# Nanobody substitutions against a helical face of Parvibaculum lysozyme

The nanobody covered a mostly helical surface of lysozyme from Parvibaculum sp., where a leucine lay among charged side chains and a short loop led on to a patch of proline and aromatic residues. All structures and binding effects described here were computed, and none were measured.

Target sequence: MAITVKERIKRHEGKRNRPYTDSEGILTVGYGRNLEAVPFTDHELDVMFDTDFKRAELAARSFPQYPRLSPVRRGVLVEMCFQMGYGGVKKFRRFLDAIDRSKWDSAADEMLDSKWAEQTPGRANKLARIFKDG

Starting nanobody: QVQLVESGGGLVQPGGSLRLSCAASRSLNKFNIVGWYRQAPGKERESVASHSGGGGTDYADSVKGRFTISRDNAKNTVYLQMNSLKPEDTAVYYCTTLDLRSGELSWGQGTQVTVSS

This is the structural model for those sequences.
């Protein structure tokens, strides 16, 4: 029968989960939301962050090394997964091997011997120190 | 999009057991990490258990030894066996999957577990 105004708007705008450029050249997402004109609210940002954090947490838990880590070191692995994803962290083979051997200092050194550390040195150094001190 | 439907929640006395099930709308394979999260009233959603495609499992300290996650890929179903339940286990339990190749994260609608005398 009658659809709600909400449902009609959703149908007219469509649902897009990736940014796109509309016919006027405006960066848009969702149900026609103008990303240039409409800032995200704090609540929207917190919901997005919670999703992104849980993705990183689940990715970190997928590593066989995760149960071998202290809670502090698990937090570092989660943050690495947040920044570069499962695939990115999986490429840190010497880092992961050092964890398998319980060589925490070596693992921290391998974190710093990376493109990631060259691109974000302040963050990488802080995380490596945390990982070392465990 | 993977759709997840939880079932098996309910009311149980302390010390009791429940088995949660999560049916997935698509085949689960070695690239799918599955997990259970829970959210108690007024608290943030927290990890409970995870099961990797390679068979590895991990548990929150608060449930270790009492809960067991498993999966049946032939039935596209994930299970959480919950034993020795305590009032602090009361929460809405959510099933989740992460596709390690695409990064796609999916959630179920949740099932209520209440542990009360």
């Amino acid at each position: 029968m009658a659809i709600t105004v909400k449902e009609r708007i959703k149908r007219h705008e469509g649902k897009r989960n990736r940014p796109y450029t509309d016919s006027e050249g405006i960066l848009t997402v969702g149900y026609g939301r103008n990303l240039e004109a409409v800032p995200f609210t704090d609540h929207e940002l917190d919901v997005m962050f919670d999703t992104d954090f849980k993705r990183a947490e689940l990715a970190a838990r997928s590593f066989p090394q995760y149960p071998r880590l202290s809670p502090v070191r698990r937090g570092v692995l989660v943050e690495m997964c947040f920044q570069m994803g499962y695939g990115g962290v999986k490429k840190f083979r010497r880092f992961l091997d050092a964890i398998d051997r319980s060589k925490w200092d070596s693992a921290a050194d391998e974190m710093l011997d990376s493109k990631w550390a060259e691109q974000t040195p302040g963050r990488a150094n802080k995380l490596a120190r945390i990982f070392k001190d465990g | 999009q993977v759709q997840l439907v939880e079932s098996g929640g309910g009311l149980v006395q302390p010390g009791g057991s429940l088995r949660l099930s999560c049916a997935a709308s698509r085949s689960l394979n070695k690239f799918n990490i599955v997990g259970w999260y829970r959210q108690a009233p007024g608290k943030e959603r927290e990890s409970v258990a995870s099961h990797s495609g390679g068979g590895g499992t991990d548990y929150a300290d608060s449930v270790k030894g009492r809960f067991t996650i498993s999966r049946d890929n032939a039935k596209n179903t994930v299970y959480l066996q919950m034993n020795s339940l305590k009032p602090e286990d009361t929460a809405v339990y959510y099933c989740t999957t992460l596709d390690l190749r695409s990064g796609e994260l999916s959630w179920g609608q949740g099932t209520q577990v209440t542990v009360s005398s």

Numbering runs sequentially along each chain and follows no antibody scheme. At the start, binder Ile33, Thr96 and Leu98 gathered around target Leu58. Framework residues Tyr37, Arg45 and Trp107 lay against target Lys54, while binder Ser47, Ser50 and Asp58 engaged target Arg61. Each variant was built from and compared with the template, meaning the best design up to that point.

## Gly103→Asn and Leu105→Glu

Together, Gly103→Asn and Leu105→Glu in CDR3 were predicted to weaken binding greatly, and neither was kept. Both original residues had met target Arg55, Gly103 through a backbone hydrogen bond and Leu105 through packing. Glutamate might seem a natural partner for arginine, but the variant could not be placed reliably on the target. Losing leucine's nonpolar surface was one possible cause.

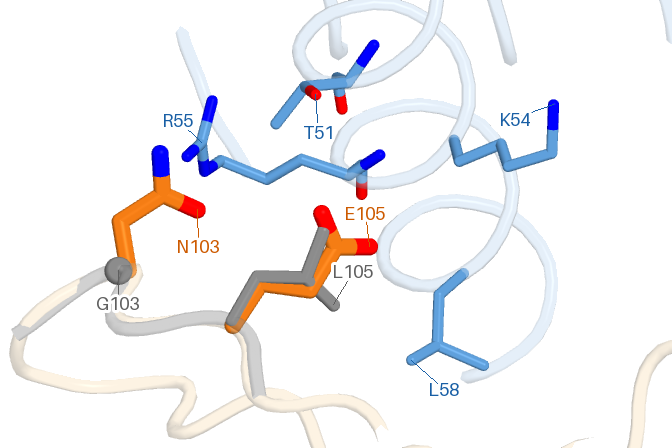
Leu105→Glu and Gly103→Asn are overlaid on the template's pose, with old side chains gray, new ones orange, and target Thr51, Lys54, Arg55 and Leu58 blue. Here and below, any dashes link polar atoms that lie close in one sampled model; the description keeps to bonds found in a majority of the models.

## Tyr59→Phe

Tyr59→Phe in CDR2 left predicted affinity about the same, so the template stood. Either ring only grazed target Arg61, suggesting that the hydroxyl contributed little. Binder Leu100 gained a contact with target Ala59 without evident benefit.

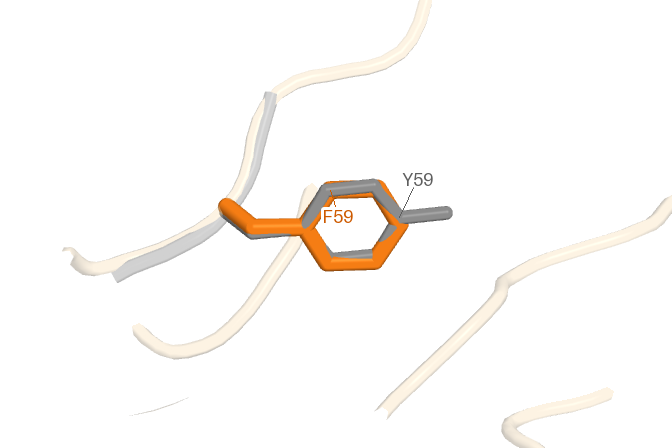
Tyr59→Phe is shown with no target residue near enough to be drawn.

## Ser50→Ala and Leu105→Arg

With Ser50→Ala in CDR2 and Leu105→Arg in CDR3, predicted affinity decreased sharply, and the pair was dropped. Ser50 had rested against target Arg61, and Leu105 against target Arg55. A positive charge beside that arginine could have been unfavorable, but the variant had no dependable bound arrangement from which to judge either substitution.

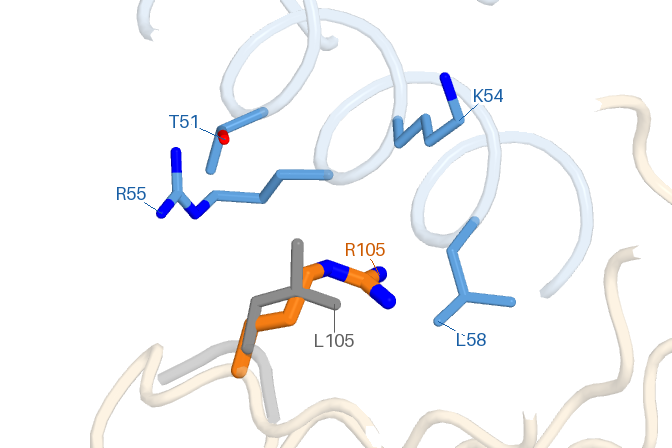
Leu105→Arg is overlaid on the template's pose beside target Thr51, Lys54, Arg55 and Leu58.

## Ser52→Val and Leu100→Met

Ser52→Val in CDR2 and Leu100→Met in CDR3 were predicted to weaken binding severely and were discarded. In the template, Ser52 had brushed target Ser62, and Leu100 had leaned on target Tyr86. Valine added branched bulk and methionine added flexibility, but the modelled complex was too uncertain to show which mattered.

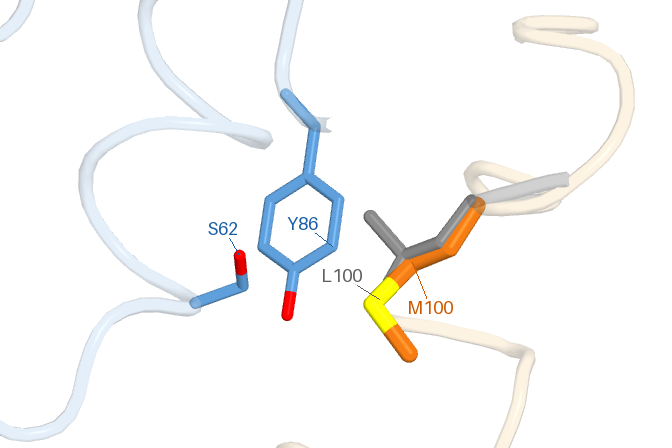
Leu100→Met is superimposed on the template's pose near target Ser62 and Tyr86.

## Thr96→Val and Gly103→Ser

The CDR3 pair Thr96→Val and Gly103→Ser increased predicted affinity and became the template. Valine kept threonine's contact with target Leu58, and serine preserved the backbone hydrogen bond to target Arg55. Elsewhere, binder Ile33 gained packing against target Arg61, while binder Tyr37 lost its packing against target Glu57.

Valine has nearly threonine's shape, with a methyl in place of the hydroxyl, so it probably suited the nonpolar leucine better. Its contribution was not isolated from that of Ser103.

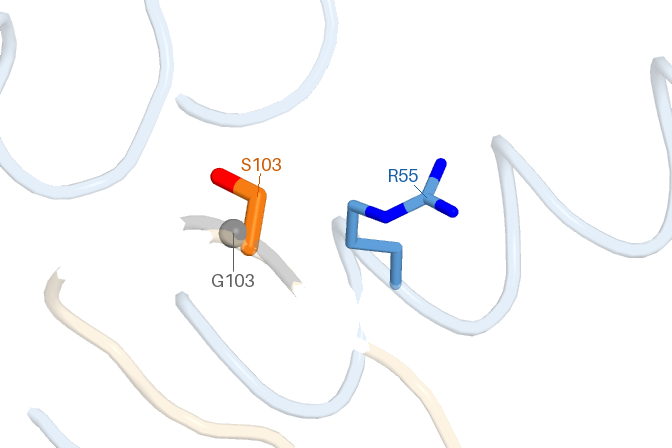
Gly103→Ser is shown beside target Arg55.

## Val96→Ser and Ser103→Asp

Changing the same positions by Val96→Ser and Ser103→Asp caused a large decrease in predicted affinity, and the template was retained. The small, polar Ser96 hardly reached target Leu58, whereas Asp103 still made the backbone hydrogen bond to target Arg55. Lost nonpolar packing at position 96 was therefore the likelier explanation.

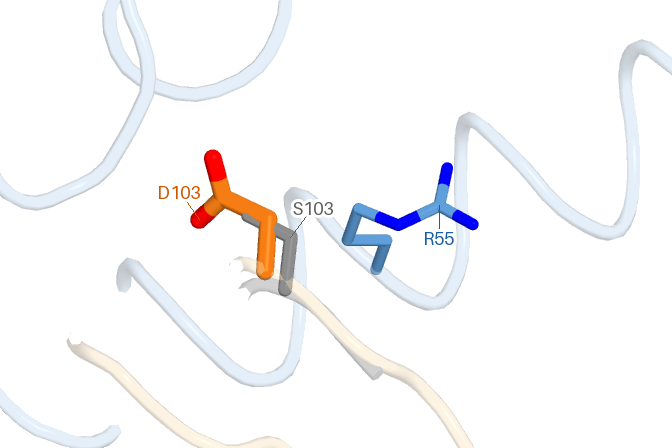
Ser103→Asp is shown next to target Arg55.

## Ile33→Leu and Val96→Thr

Ile33→Leu in CDR1, combined with the reversion Val96→Thr, was predicted to weaken binding and was not adopted. Ile33 had touched target Leu58, Arg61 and Ser62, but leucine lay against Ser62 and Tyr86. Thr96 made only marginal contact with target Leu58, and binder Tyr37 also stopped packing there.

Binder Ser47, Ser50 and Ser52 gained interactions around target Arg61 and Ser62, although binder Leu100 lost its contact with Ser62. The gains apparently did not compensate for poorer coverage of the target's leucine.

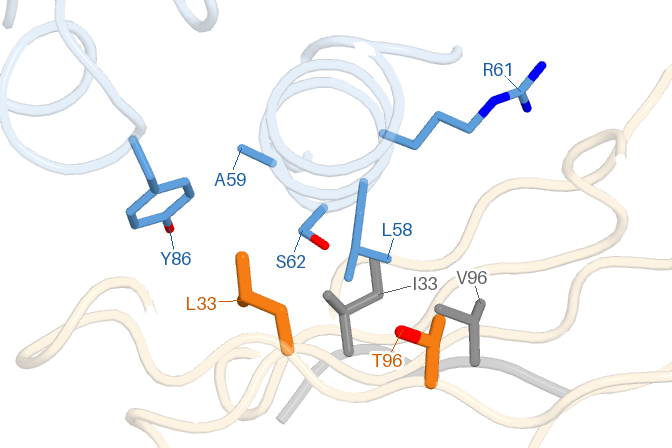
Ile33→Leu and Val96→Thr are shown with target Leu58, Ala59, Arg61, Ser62 and Tyr86.

## Ser50→Glu and Tyr59→Asp

After Ser50→Glu and Tyr59→Asp in CDR2, predicted affinity decreased steeply, so both were set aside. Glu50 kept serine's contact with target Arg61, reached Leu58 and hydrogen-bonded to the backbone of Ser62. Asp59 lost tyrosine's faint contact with Arg61. Meanwhile, binder Ile33 came away from target Leu58 and Arg61, and binder Leu100 from Ser62.

Neither acid formed a salt bridge with the nearby arginine. The longer glutamate may instead have displaced useful packing while bringing a charge against a nonpolar surface.

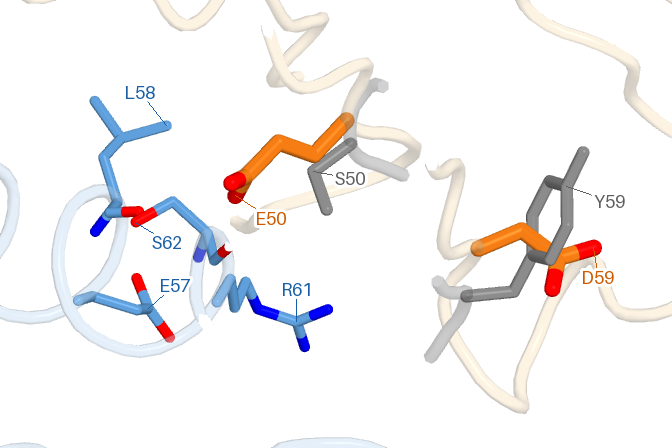
Ser50→Glu and Tyr59→Asp are shown with target Glu57, Leu58, Arg61 and Ser62.

## Gly56→Val

On its own, Gly56→Val in CDR2 was predicted to strengthen binding, and it was carried forward. Glycine had made no consistent contact, whereas valine settled against target Phe63 and Pro64 in the loop and Pro67 just beyond it. Binder Ser52 also came into closer contact with target Ser62. The gain belonged to this substitution, most plausibly because a compact hydrophobic side chain covered a previously unused nonpolar patch.

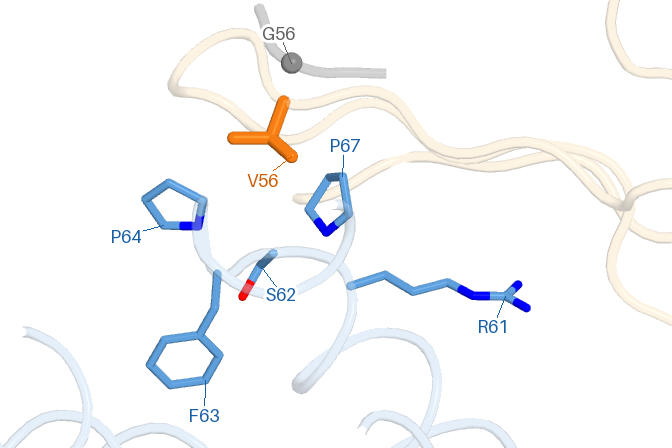
Gly56→Val is shown with target Arg61, Ser62, Phe63, Pro64 and Pro67.

## Ile33→Thr and Asp58→Tyr

Ile33→Thr in CDR1 and Asp58→Tyr in CDR2 increased predicted affinity, and both entered the template. Thr33 stayed against target Leu58 and exchanged isoleucine's packing with Arg61 and Ser62 for a hydrogen bond to Ser62. Tyr58 gave up aspartate's salt bridge to target Arg61, packing against that residue instead and maintaining contact with Tyr66. Binder Leu100 lost its contact with target Ala59.

Threonine's methyl and hydroxyl plausibly matched the neighboring leucine and serine, and an aromatic ring offers arginine a broad surface. Either change could have driven the gain, but the salt bridge was evidently replaceable.

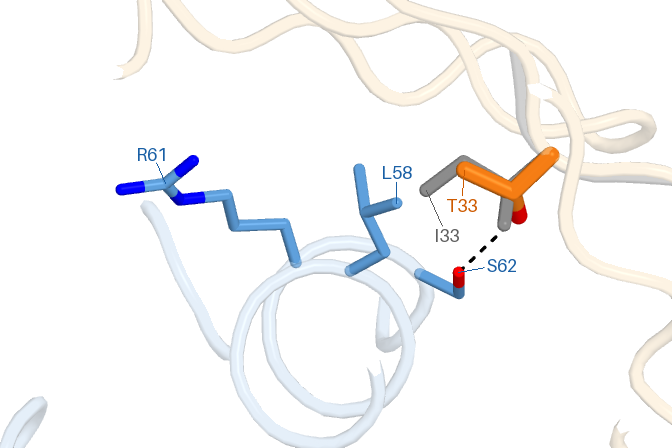
Ile33→Thr is shown with target Leu58, Arg61 and Ser62.

## Ser52→Thr and Tyr58→Gly

The CDR2 substitutions Ser52→Thr and Tyr58→Gly were predicted to weaken binding and went no further. Thr52 retained the contact with target Ser62, where binder Thr33 now packed as well. Gly58, however, lost target Tyr66 and scarcely met Arg61. Binder Tyr37, Val56 and Leu98 also lost contact with target Leu58, Pro67 and Arg55, respectively. Removing the ring seemed the main cost, perhaps loosening the wider interface.

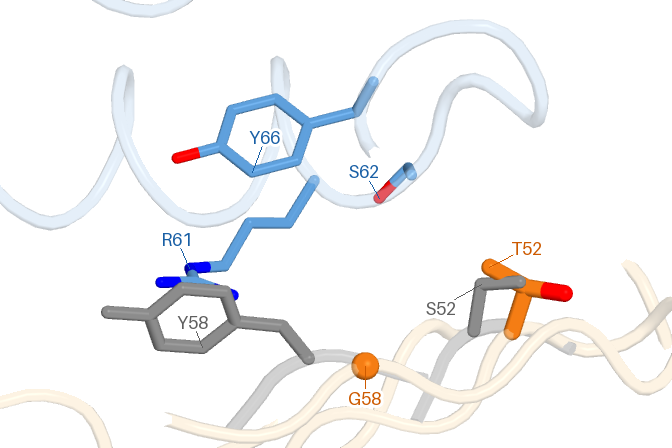
Tyr58→Gly and Ser52→Thr are shown with target Arg61, Ser62 and Tyr66.

## Val56→Ile and Ser103→Asp

With Val56→Ile in CDR2 and Ser103→Asp in CDR3, predicted affinity was essentially unchanged, and the template stayed. Isoleucine covered target Pro64 and Pro67 but no longer Phe63. Asp103 preserved the backbone hydrogen bond to target Arg55, though binder Leu98 stopped packing against that residue. The tolerance of aspartate here supported the inference that Ser96 had been the liability when the two appeared together.

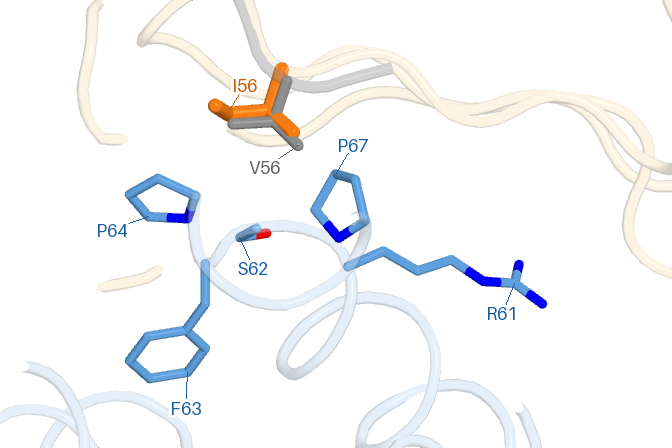
Val56→Ile is shown with target Arg61, Ser62, Phe63, Pro64 and Pro67.

## Leu100→Phe

Leu100→Phe alone decreased predicted affinity, so leucine remained at this CDR3 position. Both side chains lay against target Ser62 and Tyr86, and the contacts did not explain the difference. The larger, rigid ring may simply have fitted less well.

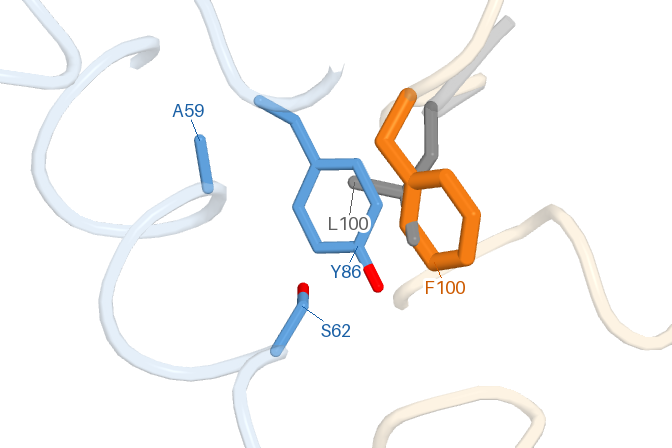
Leu100→Phe is shown with target Ala59, Ser62 and Tyr86.

## Tyr58→Trp and Ser103→Gly

Tyr58→Trp and the reversion Ser103→Gly had no appreciable effect on predicted binding and were not retained. Tryptophan covered target Arg61 and Tyr66 as tyrosine had, and glycine kept the hydrogen bond to target Arg55. The larger ring seemed to add little, and position 103 appeared to act mainly through its backbone.

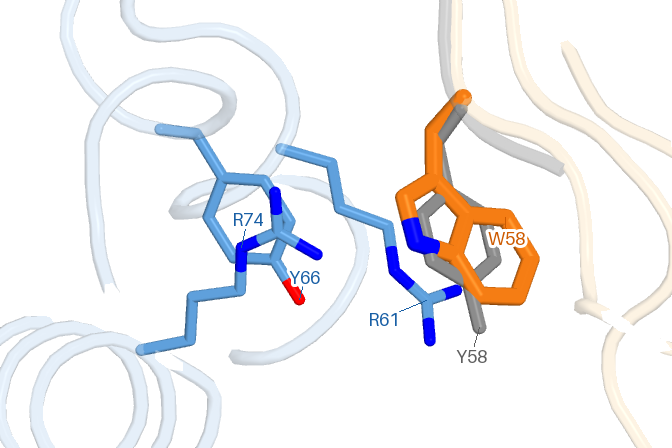
Tyr58→Trp is shown with target Arg61, Tyr66 and Arg74.

## Tyr58→Ile

After Tyr58→Ile in CDR2, predicted affinity held roughly steady, and the template kept its tyrosine. Isoleucine maintained contact with target Arg61 and Tyr66 and extended to Pro67, while binder Leu98 lost its packing with target Arg55. This single substitution suggested that position 58 needed nonpolar bulk, which did not have to be aromatic.

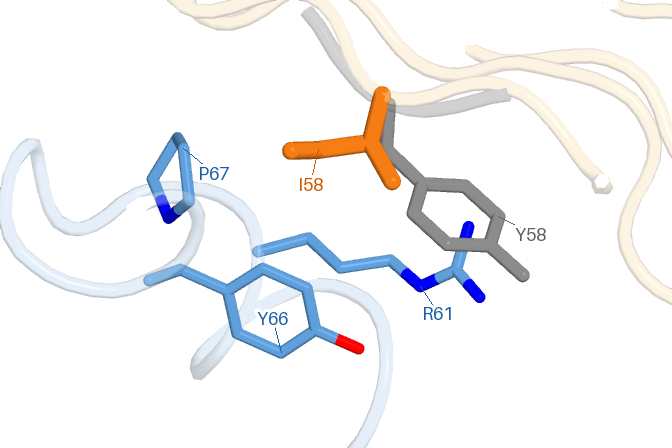
Tyr58→Ile is shown with target Arg61, Tyr66 and Pro67.

## Leu100→Phe and Leu105→Tyr

Combining Leu100→Phe with Leu105→Tyr in CDR3 was predicted to weaken binding greatly, and the variant was rejected. Leu100 had contacted target Ser62 and Tyr86, while Leu105 had only skimmed Thr51, Arg55 and Leu58. No trustworthy placement emerged for the variant. Phenylalanine alone had been less damaging, which implicated Tyr105 in the additional loss, by itself or in combination.

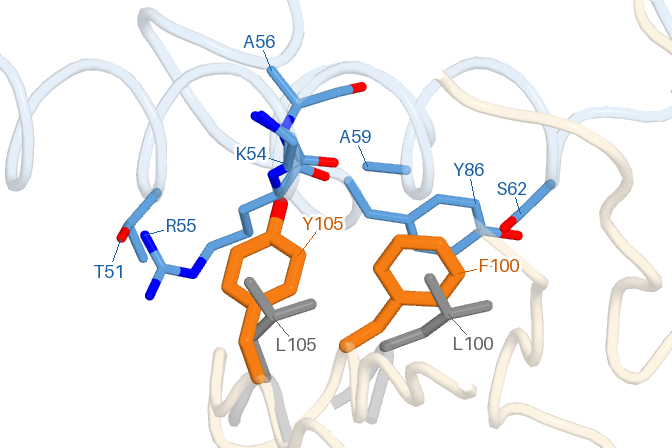
Leu100→Phe and Leu105→Tyr are overlaid on the template's pose near target residues including Thr51, Lys54, Arg55, Ser62 and Tyr86.

## Ser52→Gln and Leu105→Gln

Ser52→Gln in CDR2 and Leu105→Gln in CDR3 produced a large decrease in predicted affinity, leaving the template in place. Gln52 made only glancing contact with target Ser62 and Tyr86, whereas serine had sat against Ser62. Gln105 engaged target Arg55 more fully than leucine had. Binder Arg45 gained a salt bridge to target Asp50 but also approached the positively charged Lys54. That repulsion and a poorer fit at position 52 may have outweighed the gains.

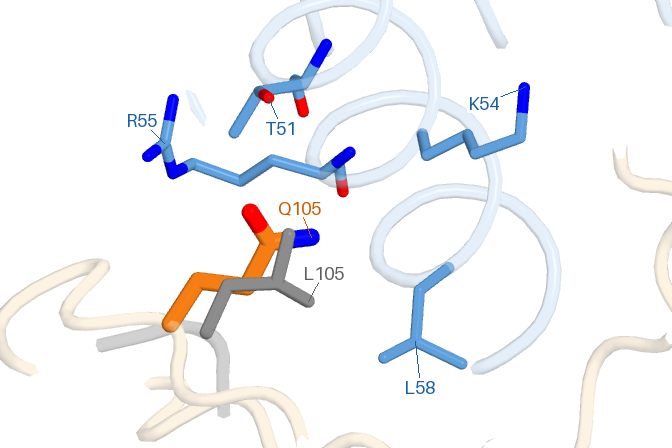
Leu105→Gln is shown with target Thr51, Lys54, Arg55 and Leu58.

## Ile33→Thr, Gly56→Val, Asp58→Tyr, Thr96→Val and Gly103→Ser

The best design overall carried these five substitutions. It was predicted to bind far more strongly than the starting nanobody, and its interface was modelled with confidence.

Final nanobody: QVQLVESGGGLVQPGGSLRLSCAASRSLNKFNTVGWYRQAPGKERESVASHSGGGVTYYADSVKGRFTISRDNAKNTVYLQMNSLKPEDTAVYYCVTLDLRSSELSWGQGTQVTVSS

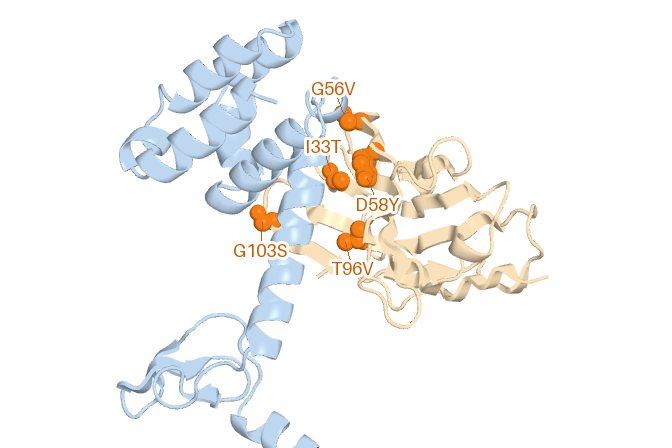
The whole final complex is shown with the target pale blue, the binder pale orange and the side chains that differ from the start as orange spheres.

The predictions favored close nonpolar coverage of target Leu58, supplied by binder Thr33, Tyr37, Val96 and Leu98. They also favored a branched hydrophobic residue at binder position 56 against target Pro64 and Pro67, with Gly56→Val the only gain traced to a single substitution. At binder position 58, tyrosine, tryptophan and isoleucine served about equally against target Arg61 and Tyr66. Framework Tyr37, Arg45 and Trp107 covered target Lys54 but were never varied.

Hydrogen bonds bordered this packing, from binder Thr33 to target Ser62, Tyr37 to Glu57, Ser47 to Arg61, and the backbone of position 103 to Arg55. Glycine, serine and aspartate all supported that last bond.

The predictions disfavored phenylalanine at binder position 100 and, in paired substitutions, a polar residue at 96 or glycine at 58. Every variant that replaced binder Ser50, Ser52 or Leu105 also had lower predicted affinity, although none of those changes was tested alone. On that evidence, the predictions favored keeping the small serines at 50 and 52 and the leucines at 100 and 105, and gave no support to adding acidic residues merely because the target presented arginines.